Biochemist: The target is a PerC family transcriptional regulator from Citrobacter.

Target sequence: MTNYRVTQKEMVIAAINHMPGCTLRDICEALELTTSNAGKLLRQLTKEGIVVKSHKDRDPGYRVKPGIRVPKIILPFMLEEESPPETIQLEKLAKSLEDKGLWRRAATVYIDILAQVKNSKDVLRIAEKRNRCVERSRGVN

Starting minibinder: MTEDELLESLLSLAPRSKRFEVRRIFAAVFPVTRRRRRRRRRRGGGGDDDEEIYRENARLVYFILARLFPSPRQ

Co-folded model of the target and the binder:
Amino acid sequence: MTNYRVTQKEMVIAAINHMPGCTLRDICEALELTTSNAGKLLRQLTKEGIVVKSHKDRDPGYRVKPGIRVPKIILPFMLEEESPPETIQLEKLAKSLEDKGLWRRAATVYIDILAQVKNSKDVLRIAEKRNRCVERSRGVN
Amino acid sequence: MTEDELLESLLSLAPRSKRFEVRRIFAAVFPVTRRRRRRRRRRGGGGDDDEEIYRENARLVYFILARLFPSPRQ
């Protein structure tokens, strides 16, 4: 017999795994939990060694500790689309421009990629690459 | 408009459950500089470049978020 009940604790673990570095507020917003309820769950999970709290004094971020088995739960806010496969070729072009030191042209290609990607993971990855190109075009190695 | 005011504007437009992603994307487009930016005294130089970069980043983050979180059907 399959157990279909998902505990709030399991939902918090899955949410943190999906949002590494998230804060108490982020958990409340994503899971529609009260601050008191989410705070209690985060304290328990930290004490149990399931999540790691950042060393910030205020508004710490949380991550699932490496090696912890995360419940296989898909919450509605986790649903993401795949980016078009055409972005792969554009990324190869941008990398070749970087290899040639053509930082401004590479950054422009990364902007074109950002116009096409459909999920936050790809946005974050490409935005970081664009930022590096912008910095290098300004003479920062 | 300050970066904080821009972020608050973007958060007000996004679904509540997506606000973590908005904050992450905003931070990726507006990275914190590890070293202090040196003042530059040049015609057409540093101050104008910084303002241009800010405007480009602001447009970029709005464009990204409009694609990821399109307006509800009316």

Structural biologist: All structures and binding effects here are computed, not measured.

Biochemist: What does R24F/D49Q do?

Structural biologist: The modelled interaction gets much weaker. Phe24 still contacts target Leu124 but loses arginine's hydrogen bond to the target's Pro20 backbone, while Gln49 gives up a salt bridge to target Arg138. Either polar loss could matter.

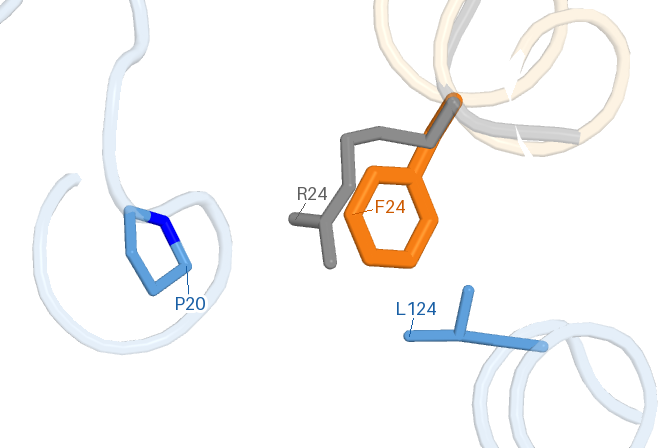
R24F beside target Pro20 and Leu124, with the old side chain gray, the new orange and target residues blue. These views use one predicted model apiece and draw its polar contacts as dashes; the text counts only contacts that most of the models share.

Biochemist: And P31H/I64L?

Structural biologist: It is predicted to weaken binding. Leu64 keeps isoleucine's partners, target Leu114 and Val123, but His31 loses proline's contact with target Asn131. The salt bridge from binder Asp50 to target Arg138 also disappears.

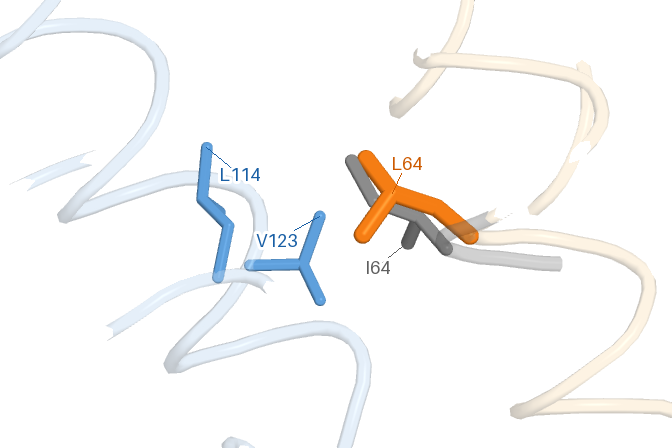
I64L beside target Leu114 and Val123.

Biochemist: What about I25K/I53E?

Structural biologist: This mutant is expected to be a much weaker binder. Ile25 lay against target Val123 and Leu124, and Ile53 against target Arg138. The mutant cannot be placed reliably, so a penalty for burying charge is only a guess.

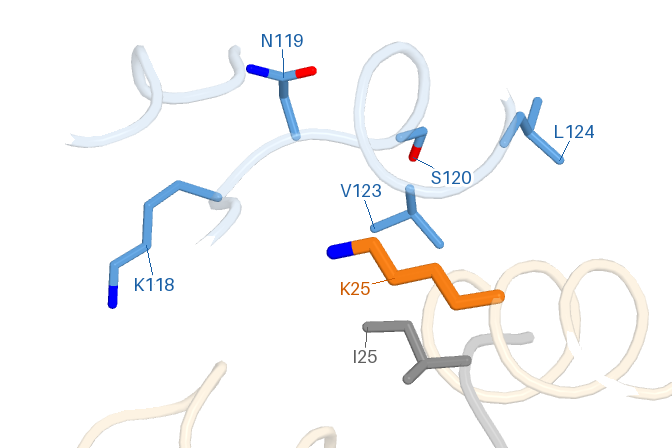
I25K with target Ser120, Val123 and Leu124.

Biochemist: How does I53D/L60R fare?

Structural biologist: Predicted binding is about unchanged. Asp53 loses contact with target Arg138, and Arg60 trades packing against target Leu114 and Arg130 for a like charge near that arginine. Neighboring interactions vanish too, so the contacts don't explain this tolerance.

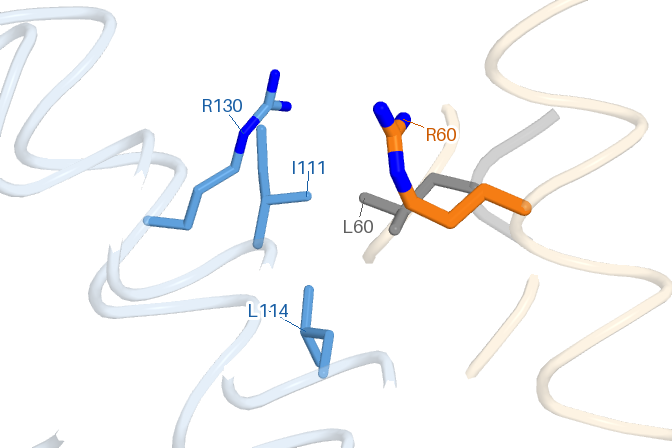
L60R near target Ile111, Leu114 and Arg130.

Biochemist: And A28V/D50R?

Structural biologist: The modelled interaction stays much the same. Val28 keeps the backbone hydrogen bond to target Asn131 and adds packing against target Leu124, Ala127 and Glu128. Arg50 forfeits the salt bridge to target Arg138, so gain and loss may cancel.

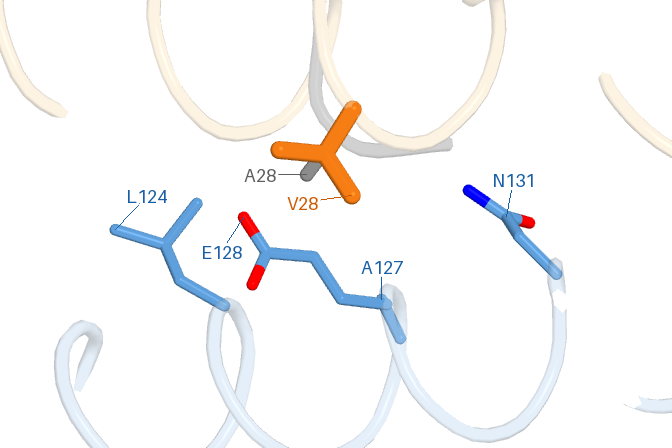
A28V among target Leu124, Ala127, Glu128 and Asn131.

Biochemist: What happens with F20W/I64Y?

Structural biologist: It is expected to hurt considerably. Trp20 retains target Met19, Cys22 and Asp26 and adds Pro20, while Tyr64 still meets target Leu114 and Val123. The contacts offer no clear cause, though larger side chains may fit poorly.

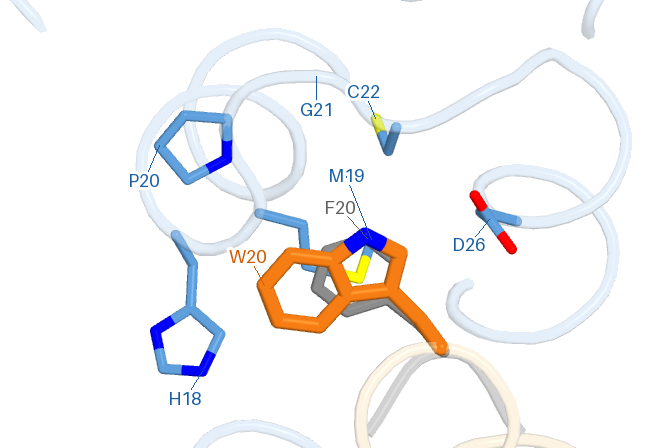
F20W beside target Met19, Pro20, Cys22 and Asp26.

Biochemist: And I25V/L60Y?

Structural biologist: It is predicted to impair binding greatly. Val25 still touches target Val123 and Leu124, and Tyr60 still touches target Leu114 and Arg130. With partners unchanged, shape might be responsible: valine fills less space, and tyrosine introduces a rigid ring.

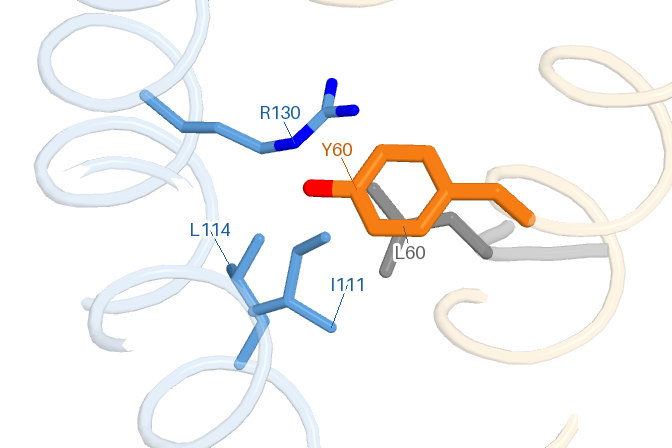
L60Y near target Ile111, Leu114 and Arg130.

Biochemist: What does F20W/R24W give?

Structural biologist: A much weaker modelled interaction. Trp20 keeps target Met19 but exchanges Cys22 and Asp26 for His18. Trp24 keeps target Leu124 but loses the bond to the target's Pro20 backbone. Both aromatic replacements of binder Arg24 remove that bond, suggesting it matters, though neither comes alone.

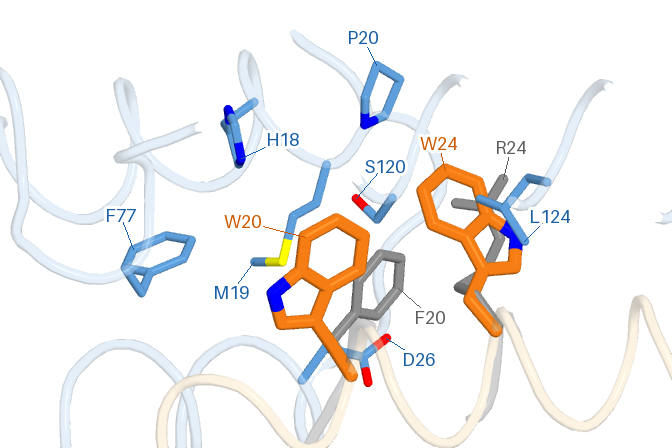
F20W/R24W with target His18, Met19, Pro20 and Leu124.

Biochemist: How about S17F/N57R?

Structural biologist: Binding is predicted to weaken sharply. Ser17 only grazed target Glu29, Ala30 and Phe77, while Asn57 hydrogen-bonded to target Arg130. Arg57 might repel that arginine, but the mutant's placement is too uncertain to tell.

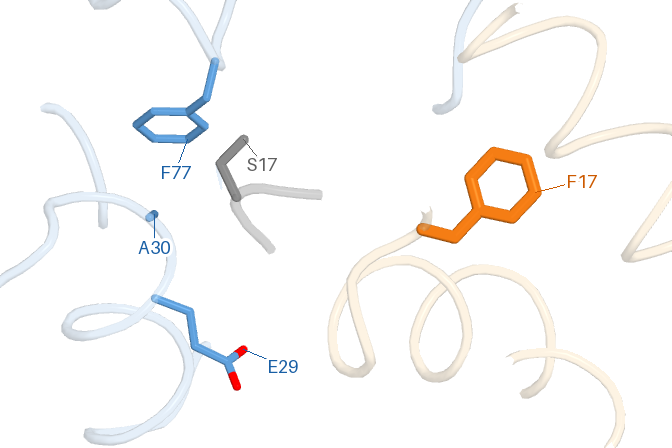
S17F laid onto the earlier design's pose, near target Glu29, Ala30 and Phe77.

Biochemist: And S12P/E21Q?

Structural biologist: It is expected to make little difference. Binder position 12 has no lasting target contact either way. Gln21 stays against target Ser120 and removes a like charge near target Glu80, perhaps offset by binder Arg19 losing its salt bridge to target Glu29.

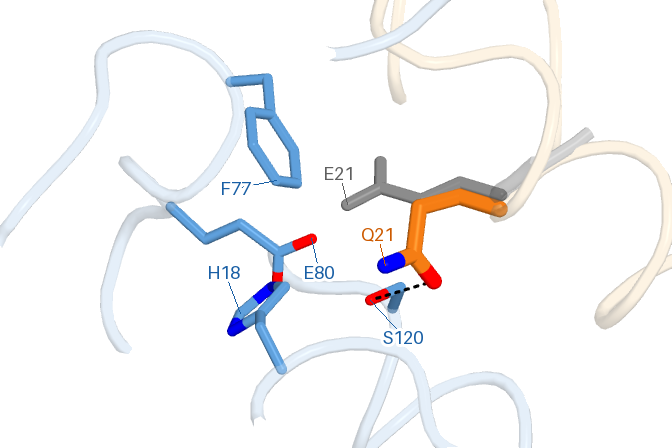
E21Q near target Glu80 and Ser120.

Biochemist: What comes of R19E/L68Y?

Structural biologist: A far weaker binder is expected. Position 19 switches its salt bridge from target Glu29 to Arg25. Leu68 rested against target Lys118, Asn119 and Val123, whereas Tyr68 merely brushes Ser120. The new charge pair apparently cannot cover the losses.

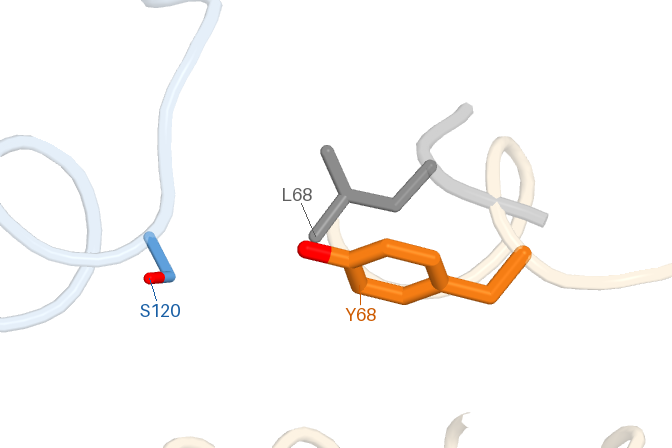
L68Y near target Ser120, with the old binder laid onto the new pose.

Biochemist: And K18Y/F63M?

Structural biologist: It is predicted to improve binding and replaces the starting sequence as the working design. Lys18 hydrogen-bonded to the target's Phe77 backbone; Tyr18 bonds to the Pro76 backbone and lies against Phe77. Flexible Met63 keeps target Ala115 and adds Leu114. Binder Glu21 and Arg24 also gain hydrogen bonds to target His18. Either substitution could be responsible.

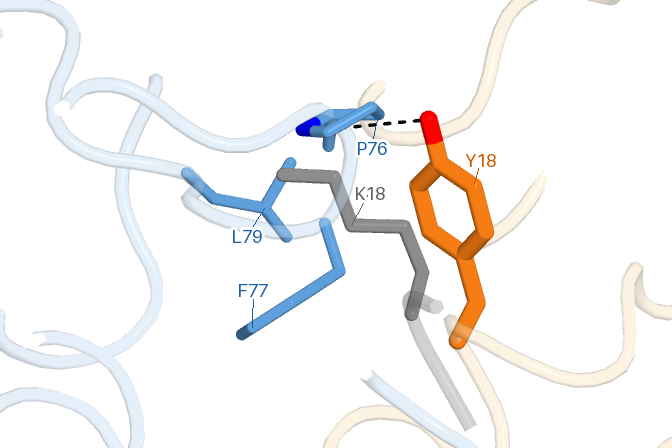
K18Y beside target Pro76, Phe77 and Leu79.

Biochemist: What does A14S/F20W do on that background?

Structural biologist: Predicted binding hardly moves. Ser14, like alanine, makes no stable target contact. Trp20 keeps target Met19 and Asp26 but loses Cys22, and binder Arg24 loses its bond to target His18, apparently at little cost.

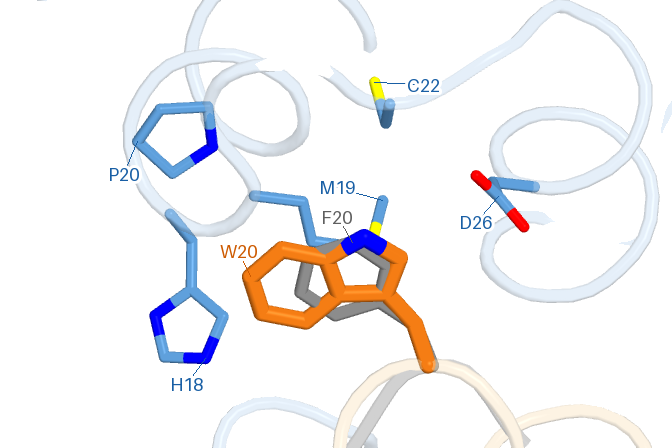
F20W near target Met19, Cys22 and Asp26.

Biochemist: And S17R/P31G?

Structural biologist: The modelled interaction is about as strong. Arg17 keeps serine's contact with target Ala30, reaches Pro76 and Phe77, and forms a salt bridge with Glu32. However, Gly31 barely reaches target Asn131 and binder Tyr18 loses its hydrogen bond, possibly cancelling the gains.

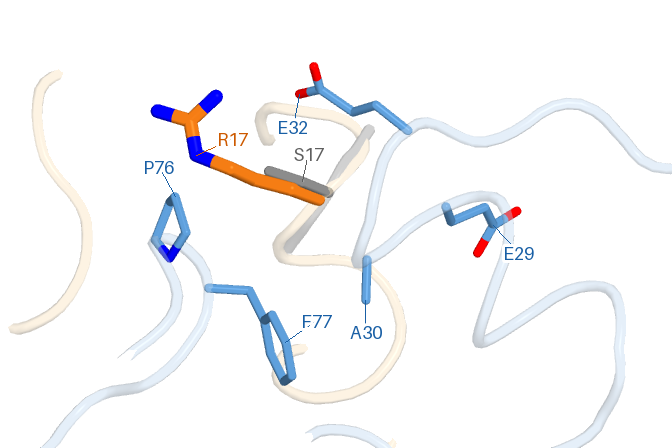
S17R with target Ala30, Glu32, Pro76 and Phe77.

Biochemist: What about S17R/F20W?

Structural biologist: No real change is predicted. Arg17 again pairs with target Glu32, but Trp20 leaves target Cys22, and binder Tyr18 and Arg24 lose hydrogen bonds to the target backbone. This may be another even trade.

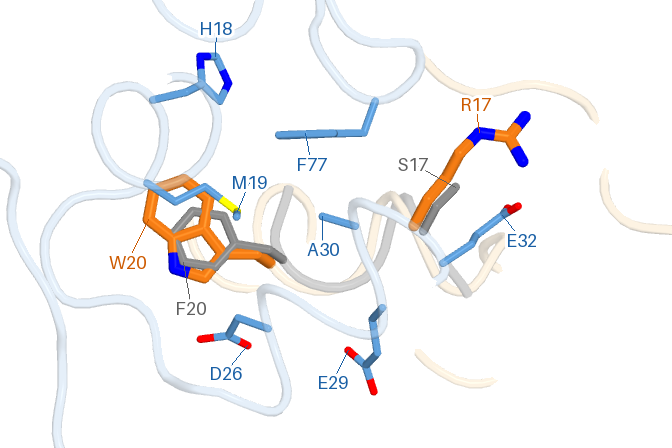
S17R/F20W near target Met19, Asp26, Ala30 and Glu32.

Biochemist: And S17R/F69V?

Structural biologist: It is predicted to strengthen binding and becomes the working design. Arg17 gains the salt bridge to target Glu32, this time with binder Tyr18's hydrogen bond intact. Val69 gives up phenylalanine's contact with target Leu79, which binder Glu21 now touches. Adding the bridge without sacrificing hydrogen bonds may explain the gain, but neither substitution is isolated.

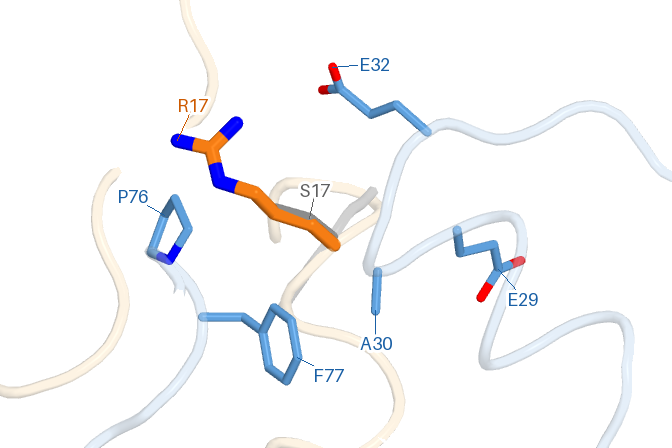
S17R beside target Ala30 and Glu32.

Biochemist: How does S9R/F20W compare?

Structural biologist: Expected binding is similar. Position 9 has no persistent target contact before or after, and Trp20 again loses target Cys22. Binder Glu21 and Arg24 release target His18, while binder Arg16 gains a bond to the target's Cys28 backbone, perhaps compensating.

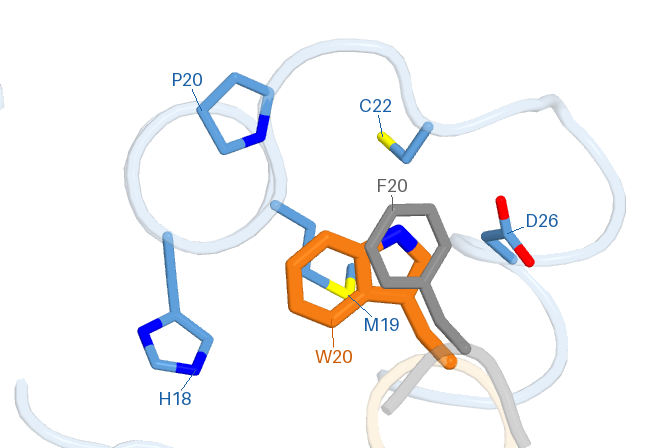
F20W with target His18, Met19, Cys22 and Asp26.

Biochemist: And R36E/I53L?

Structural biologist: The modelled interaction holds about level. Neither residue at position 36 engages the target, and Leu53 meets target Val134 and Arg138 as isoleucine did. Binder Asp49 loses its salt bridge to that arginine without evident cost.

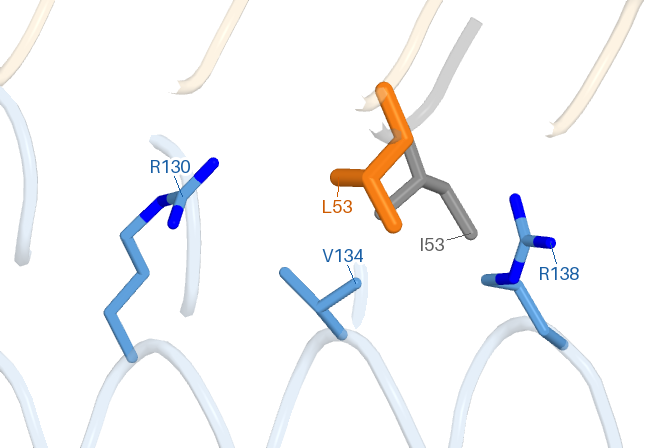
I53L near target Arg130, Val134 and Arg138.

Biochemist: Which design is best overall?

Structural biologist: The one carrying S17R/K18Y/F63M/F69V, expected to be a much stronger binder than the start, with a confidently predicted interface.

Its sequence: MTEDELLESLLSLAPRRYRFEVRRIFAAVFPVTRRRRRRRRRRGGGGDDDEEIYRENARLVYMILARLVPSPRQ

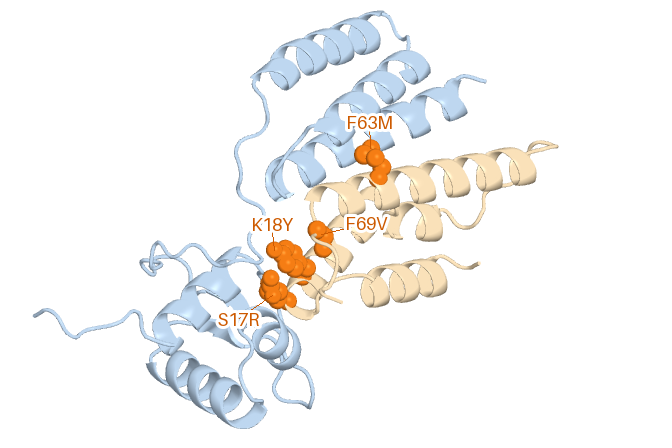
The final complex, with the target pale blue, the binder pale orange and substituted side chains as orange spheres.

Biochemist: So what does this target want from a binder?

Structural biologist: The predictions favor two helices combining charge pairs with close packing. On the binder's second helix, Arg17, Arg19 and Arg23 pair with target Glu32, Glu29 and Asp26. Aromatic Tyr18 covers target Pro76 and Phe77, and Phe20 covers target Met19, though tryptophan can be tolerated there. Glu21 and Arg24 hydrogen-bond to target His18, while Ile25 meets target Val123.

On the binder's fourth helix, nonpolar Leu60, Met63 and Ile64 cover the target patch around Leu114 and Ala115, with Leu68 against target Leu79 and Lys118. Binder Arg67 bonds to the target backbone, and acidic side chains and Asn57 engage target Arg130 and Arg138, although individual salt bridges to Arg138 appear dispensable.

The predictions argue against aromatics at binder positions 24, 60, 64 and 68, a smaller or charged residue at 25, charge reversal at 19, and Phe17 with Arg57. Each warning comes from paired substitutions, so individual blame remains uncertain.